# Stepwise changes to a nanobody against a DUF982 protein

The target is a DUF982 domain-containing protein from Rhizobiaceae.

Target sequence: MDPGRWDTPVTFEEDDRGGFRTITSAEEAARALLKRWPVDDGEEFWEAQRVCLAVMQGERPAEDSRSAFLKAAAEAGVFIRDQ

Starting nanobody (VHH), numbered sequentially along the chain: QVQLQESGGGLVQPGGSLRLSCAASGFTSDEYLMSWVRQAPGEGREWVSSINGDDGRTFYAKSVKGRFTIARDNVKNTLYLLMDSLKSDDTAVYYCAKFAMDSGRLSESWGQGTQVTVSS

Co-folded model of the target and the binder:
């Protein structure tokens, strides 16, 4: 069992490519935040990185990383599509 | 093991400038974010700025945007924070931090901090 796996996936639009990406875990969220994230100001972006770390270390429930990712997406203006 | 050491702090007048440095060693991948984080007396840590290891994109907290510039010298393995138009609210210990994905493991490394004091 992946301790960072979410019950509900998140599908979001990648900025420069126009495509959508679906992620299901704290690890996938951390990788998305580390690569090509379209941040303008980064308080939620920074928080999401720390939450993903805590989830992967087993210190927080997996759903916390999903919530933090969604807040970072809202901050960055990243479109989230319903699953 | 990533090792980080900050330098360049000091006492400066309002409106002044400083350049902080963070010497880094032990890099193993390009999946990382290096950051400056500050802590004023009696406060929690506040994120200041970050730079992505992959494409070098930079990120800034609203409180420093337009005044601070983060930069990286890959030859010297050194992270910089160029601080302009300093204000008393910028007084804090400034930490360098690295958040990295390596072989499927996230890690977070911190330096010891360097003091910046802006006093009128």
């Amino acid at each position: 069992m992946d301790p960072g796996r979410w019950d509900t996936p998140v599908t979001f639009e990648e900025d420069d490519r126009g495509g959508f990406r679906t992620i299901t875990s704290a690890e996938e969220a951390a990788r998305a935040l580390l690569k090509r994230w379209p941040v303008d100001d980064g308080e939620e972006f920074w928080e999401a990185q720390r939450v993903c770390l805590a989830v992967m270390q087993g210190e927080r429930p997996a759903e916390d990383s999903r919530s933090a990712f969604l807040k970072a997406a809202a901050e960055a203006g990243v479109f989230i599509r319903d699953q | 093991q990533v090792q980080l050491q900050e330098s360049g702090g000091g006492l400066v007048q309002p409106g002044g400038s400083l350049r902080l440095s963070c010497a880094a060693s032990g890099f193993t991948s390009d999946e990382y974010l290096m950051s400056w984080v500050r802590q004023a007396p009696g406060e929690g840590r506040e994120w200041v700025s970050s730079i992505n290891g992959d494409d070098g994109r930079t990120f800034y907290a609203k409180s420093v945007k337009g005044r601070f510039t983060i930069a990286r010298d890959n030859v010297k393995n050194t992270l910089y924070l160029l601080m302009d138009s300093l204000k008393s609210d910028d007084t804090a210990v400034y930490y360098c931090a690295k958040f990295a994905m390596d072989s499927g493991r996230l890690s977070e490394s911190w330096g010891q901090g360097t003091q910046v004091t802006v006093s009128s």

All structures and outcomes here are computed predictions, not laboratory measurements.

## Step 1: M101Y + G104R

M101Y + G104R, both in CDR3, is predicted to be advantageous and replaces the starting design as the baseline. M101 rests against target R31; Y101 keeps that contact and also packs against and hydrogen-bonds to target E27. Position 104 only grazes the target in either form, while binder D54 trades packing against target K35 for a salt bridge. The tyrosine is the likelier contributor, although neither change is tested alone.

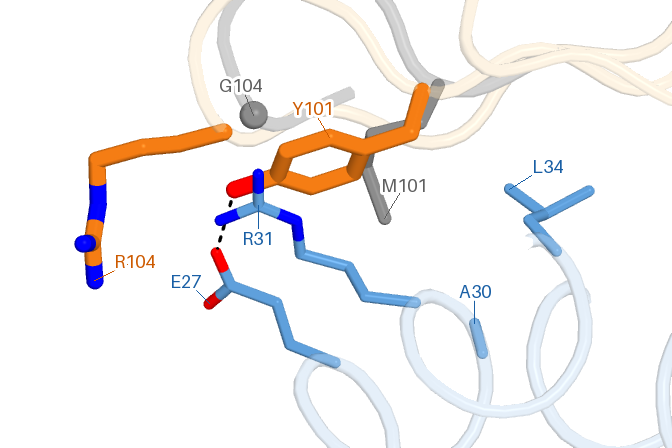
M101Y + G104R near target E27, A30, R31 and L34, with old side chains in gray, new ones in orange and target residues in blue. The close-ups each come from a single predicted structure, whose polar contacts are dashed; the discussion ignores those that don't recur across predictions.

## Step 2: S35M + S107N

With S35M + S107N, predicted affinity falls sharply, and the baseline stands. S35 in CDR1 lightly touches target W46, as S107 in CDR3 does target L53. The variant cannot be placed reliably on the target, and these slight contacts do not explain the loss.

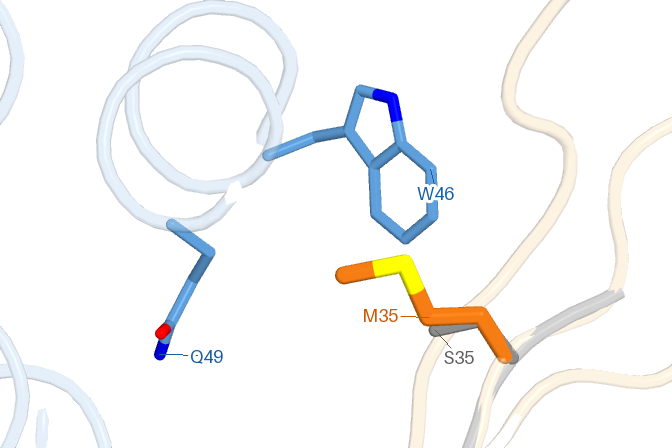
S35M, overlaid on the baseline pose, with target W46 and Q49.

## Step 3: E31D + Y32G + R104Y

E31D + Y32G + R104Y is predicted to be severely damaging and is discarded. In CDR1, E31 forms salt bridges with target R31 and K35, whereas binder Y32 and R104 make only marginal contact. No dependable pose emerges. The shorter aspartate may fail to reach both partners, or glycine may loosen the loop, but the three changes cannot be separated.

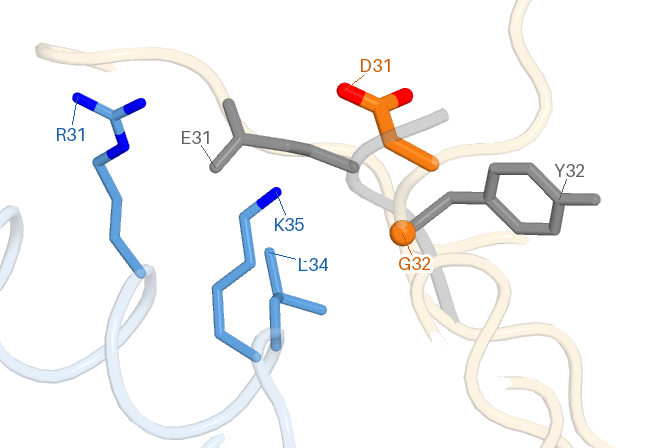
E31D + Y32G, overlaid on the baseline pose, with target R31, L34 and K35.

## Step 4: F99Y

Predicted affinity rises with F99Y, which enters the baseline. This CDR3 ring exchanges packing against target L53 for packing against L34 and Q49, and gains a hydrogen bond to the Q49 backbone. Binder D54 also regains its packing against target K35. The added hydroxyl plausibly anchors the ring to the target helix.

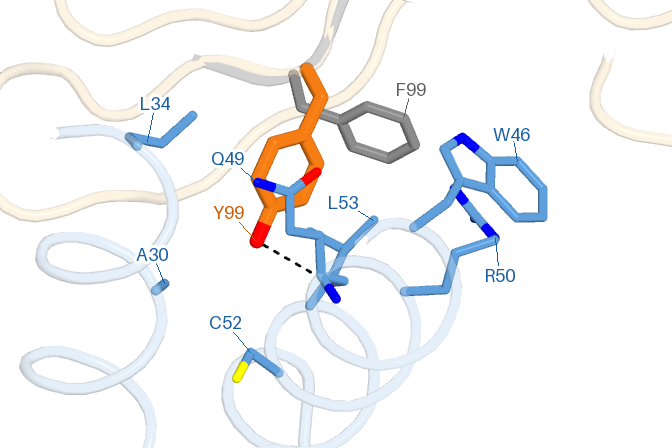
F99Y with target A30, L34, W46, Q49, R50, C52 and L53.

## Step 5: N52R + F59N + R104G

The predicted effect of N52R + F59N + R104G is positive, and all three changes carry forward. In CDR2, N52 hydrogen-bonds to the backbone of target L34; R52 reaches the backbones of target L33, L34 and V39 and forms a salt bridge with D40. Binder position 59 leaves target V39 and F45 to lie against D40, and the restored G104 remains peripheral.

Binder W47 and S50 now also engage target D40, although W47 loses target G42 and W46, and binder D54 loses its salt bridge. The gain may come from this regrouping around an acidic loop, whose carboxylate and backbone carbonyls suit arginine.

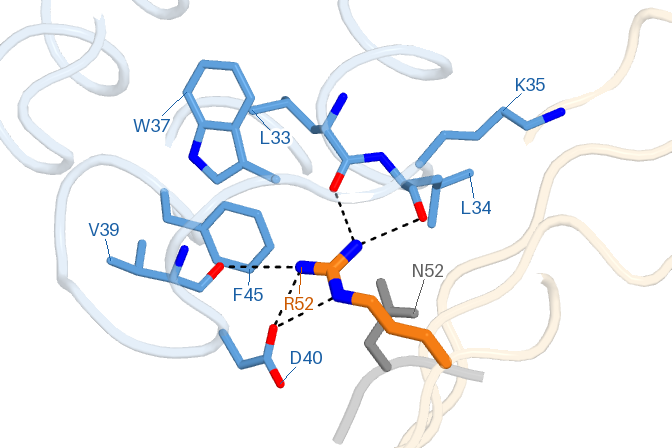
N52R with target L33, L34, K35, W37, V39, D40 and F45.

## Step 6: E108F

The E108F variant is expected to be a stronger binder and becomes the baseline. E108 in CDR3 pairs with target R50 in the starting design, but by now merely brushes L53. F108 packs against target W46, Q49 and R50, while binder S35 loses its packing against W46. An aromatic ring appears to cover this helical surface better than a glutamate without a partner.

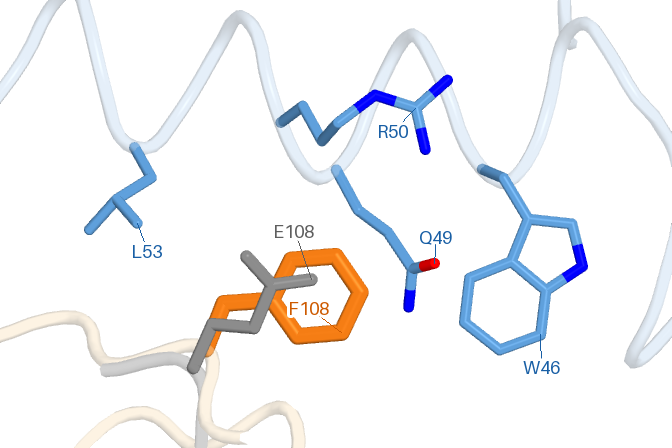
E108F with target W46, Q49, R50 and L53.

## Step 7: S35R

S35R is predicted to be tolerated, with essentially no change, so the baseline keeps serine. Where S35 scarcely reaches target W46, arginine packs against it and hydrogen-bonds to target Q49 and the D40 backbone. The cost of burying a flexible, charged side chain may offset these added contacts.

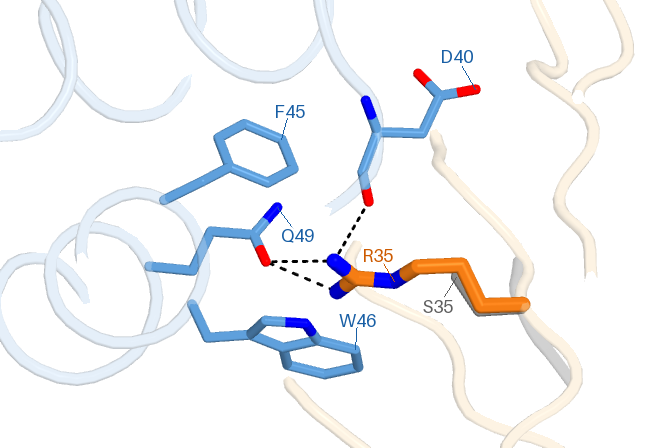
S35R with target D40, F45, W46 and Q49.

## Step 8: S50A

Predicted affinity falls steeply with S50A, which is not kept. S50 in CDR2 sits against target D40 and hydrogen-bonds to it, and the alanine variant has no reliable pose. Since only a hydroxyl is removed, that bond is probably an important part of the network around D40.

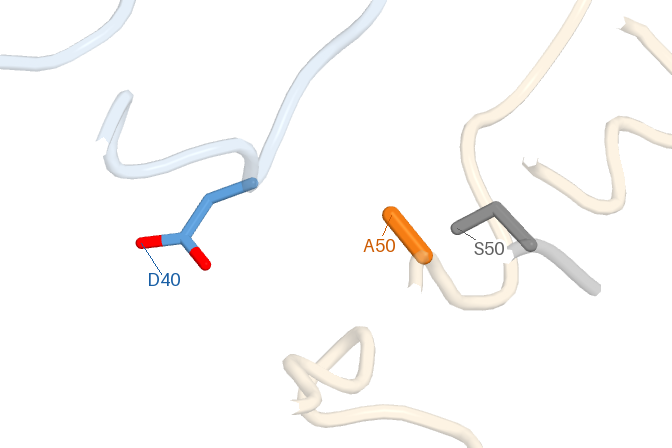
S50A with target D40.

## Step 9: L33V + D54M + L106I

L33V + D54M + L106I has a strongly negative predicted effect and is dropped. Binder L33 in CDR1 contacts target F45, D54 in CDR2 now lies at the fringe, and L106 in CDR3 nestles among target A30, C52, L53 and M56. The variant's placement is uncertain. Beta-branched residues may fit poorly where the leucines sit, though D54M could also contribute.

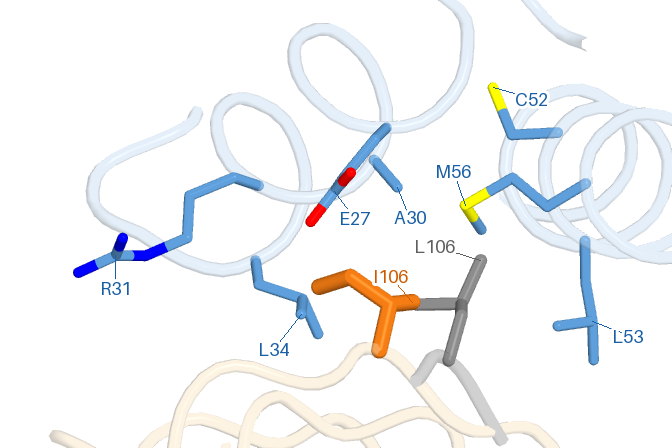
L106I with target E27, A30, R31, L34, C52, L53 and M56.

## Step 10: R57H

R57H is expected to give a much weaker binder, leaving the baseline unchanged. R57 in CDR2 hydrogen-bonds to the target W37 backbone and forms a salt bridge with D40; histidine holds no consistent contact. Binder S50 and R52 also lose hydrogen bonds to target D40 and V39, respectively, and a new salt bridge from binder D55 to target R36 does not compensate. Shorter and mostly neutral, histidine seems unable to sustain the network.

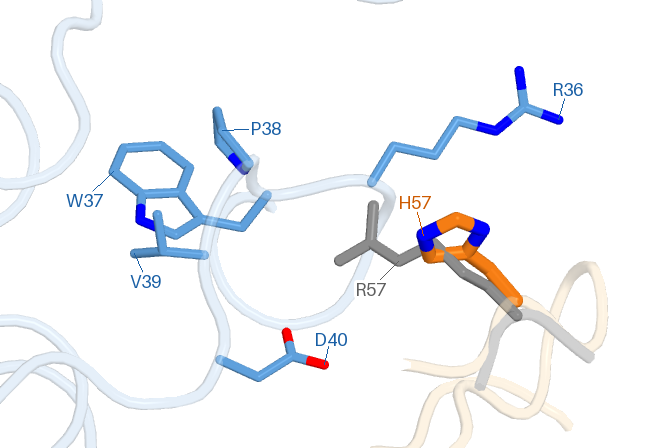
R57H with target R36, W37, P38, V39 and D40.

## Step 11: Y32L

Y32L is predicted to be highly damaging, so the tyrosine stays. Y32 only skims target L34, yet the variant cannot be positioned with confidence. The contacts do not explain this; the ring may instead support the shape of the binder's loops.

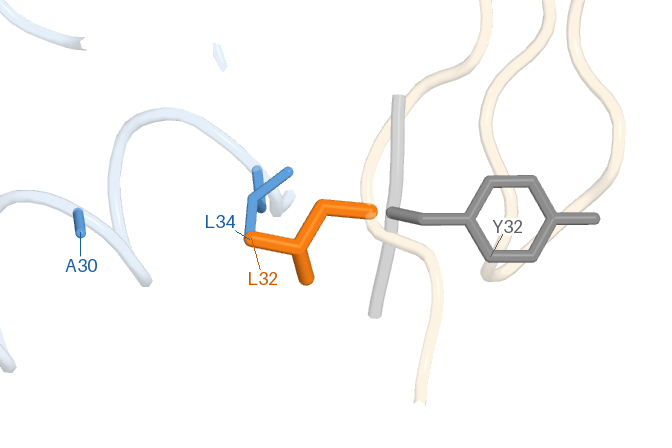
Y32L, overlaid on the baseline pose, with target A30 and L34.

## Step 12: L33K + R57H + Y99S

For L33K + R57H + Y99S, predicted affinity falls far below the baseline, which is retained. Binder position 33 swaps packing against target F45 for a salt bridge with D40. S99 still touches target L34 and hydrogen-bonds to Q49, but no longer packs against Q49, and H57 again lacks a lasting contact. Binder E31, S50 and R52 also lose polar contacts. R57H is very unfavorable alone, so the effects of the other two changes remain unresolved.

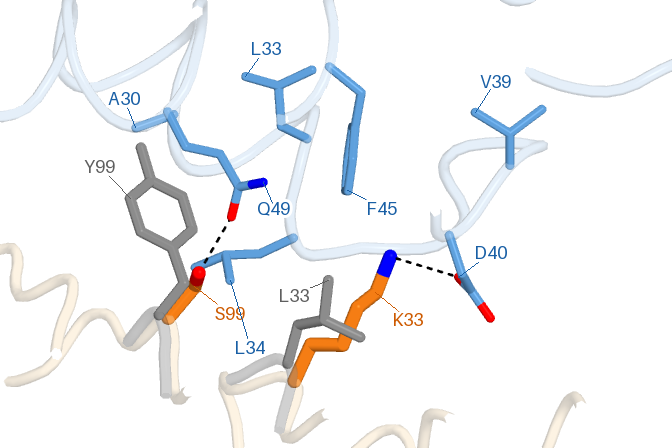
Y99S + L33K with target A30, L33, L34, V39, D40, F45 and Q49.

## Step 13: Y99F

The reversion Y99F has a negative predicted effect and is not adopted. Phenylalanine still packs against target L34 and Q49 and adds A30, but cannot hydrogen-bond to the Q49 backbone. The salt bridge from binder R57 to target D40 also disappears. Together with step 4, this suggests that the hydroxyl supplies something packing alone does not.

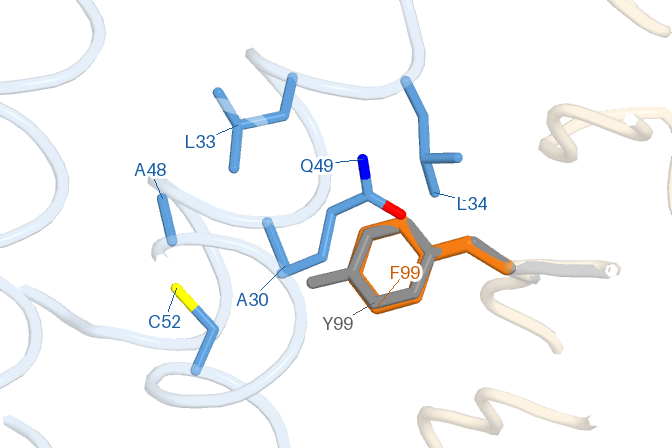
Y99F with target A30, L33, L34, A48, Q49 and C52.

## Step 14: L106V + F108T

A far weaker binder is expected from L106V + F108T, and neither change is kept. In the baseline, L106 covers the hydrophobic patch around target L53, and F108 lies across target W46, Q49 and R50. The variant has no convincing pose, possibly because the smaller side chains leave these surfaces poorly covered.

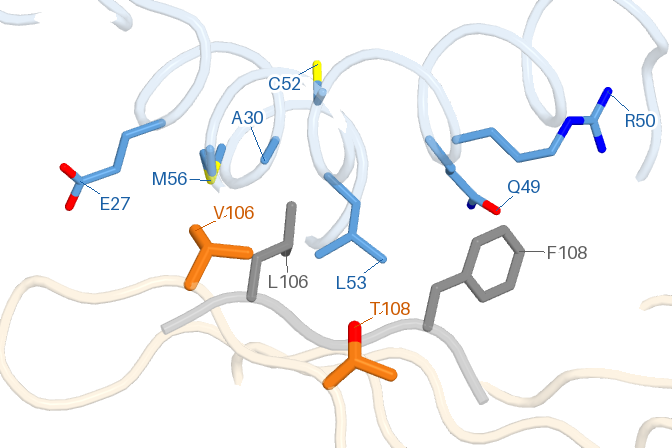
L106V + F108T with target E27, A30, Q49, R50, C52, L53 and M56.

## Step 15: E31Q

E31Q brings a large fall in predicted affinity and is rejected. E31 pairs with both R31 and K35 of the target, and with glutamine no reliable complex is modelled. Because glutamine is similar in size but neutral, the negative charge is likely what this basic patch requires.

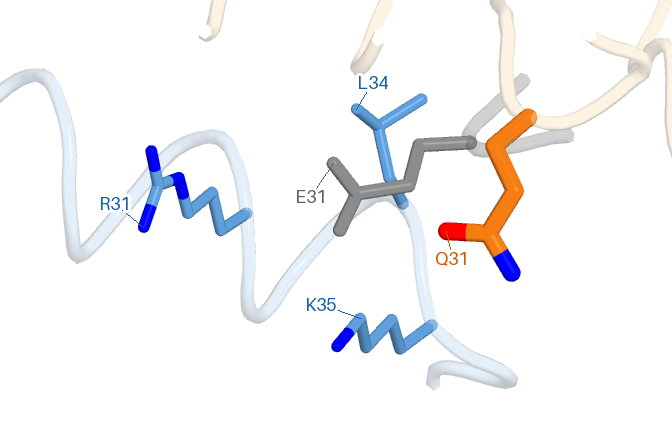
E31Q with target R31, L34 and K35.

## Step 16: R57K + Y101M + F108S

R57K + Y101M + F108S is predicted to be very damaging, and the baseline holds. The changes affect three contact sites, at target W37 and D40, at E27 and R31, and around W46, and the resulting pose is uncertain. Lysine keeps the charge but lacks arginine's hydrogen-bonding geometry, and two aromatic rings are removed. Any of these could account for the loss.

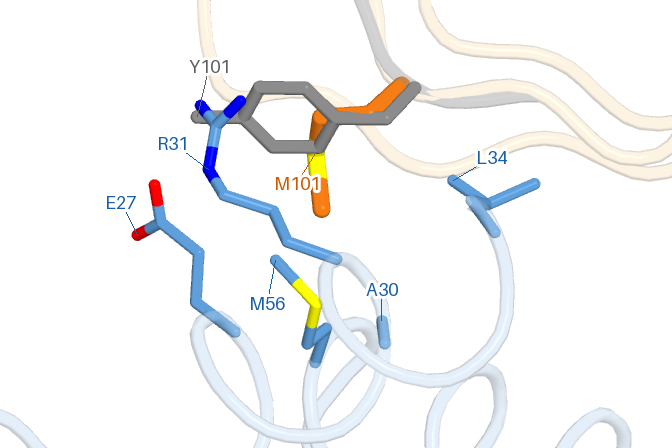
Y101M with target E27, A30, R31, L34 and M56.

## Step 17: Y101V + G104A

The predicted effect of Y101V + G104A is strongly negative, and the pair is set aside. Y101 lies against target E27 and R31 and hydrogen-bonds to E27, while G104 hardly meets the target. The variant yields no trustworthy pose. Valine lacks tyrosine's reach and hydroxyl, and position 104 has earlier accommodated arginine, so Y101V is the likelier cause, though it is not isolated.

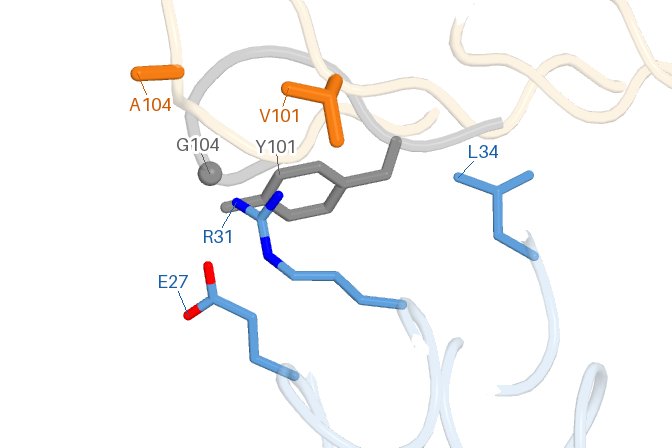
Y101V + G104A with target E27, R31 and L34.

## N52R + F59N + F99Y + M101Y + E108F

The best design overall is the baseline reached in step 6. It has a confidently modelled interface and is expected to be a far stronger binder than the starting nanobody.

Final sequence: QVQLQESGGGLVQPGGSLRLSCAASGFTSDEYLMSWVRQAPGEGREWVSSIRGDDGRTNYAKSVKGRFTIARDNVKNTLYLLMDSLKSDDTAVYYCAKYAYDSGRLSFSWGQGTQVTVSS

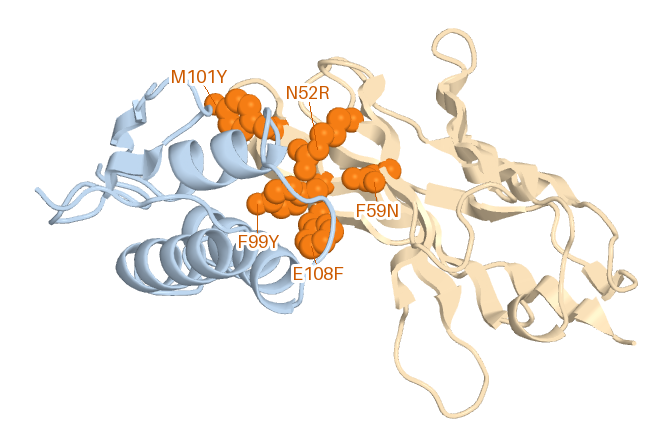
The whole final complex, with the target in pale blue, the binder in pale orange and side chains that differ from the start as orange spheres.

The predictions favor a polar CDR2 network around target D40 and the neighboring backbone: arginines at binder positions 52 and 57 and a hydroxyl at 50, with N59 alongside. Single changes support S50 and R57, whereas R52 and N59 are tested only in combination. In CDR1, they favor glutamate at 31, facing target R31 and K35, and tyrosine at 32 despite its slight contact.

Along the target helices, the favored CDR3 side chains are aromatic or hydrophobic: tyrosines at 99 and 101 that both pack and hydrogen-bond, leucine at 106, and phenylalanine at 108. The evidence for 101 and 106 comes from combined changes. Binder L33 covers target F45, and framework V37 and W110, which are never varied, meet target W46.

The predictions argue against neutralizing binder E31, removing the hydroxyl at 50 or 99, or shortening R57 and, less certainly, against shrinking or reshaping the hydrophobic side chains. Extra contacts alone, as with S35R, need not raise predicted affinity.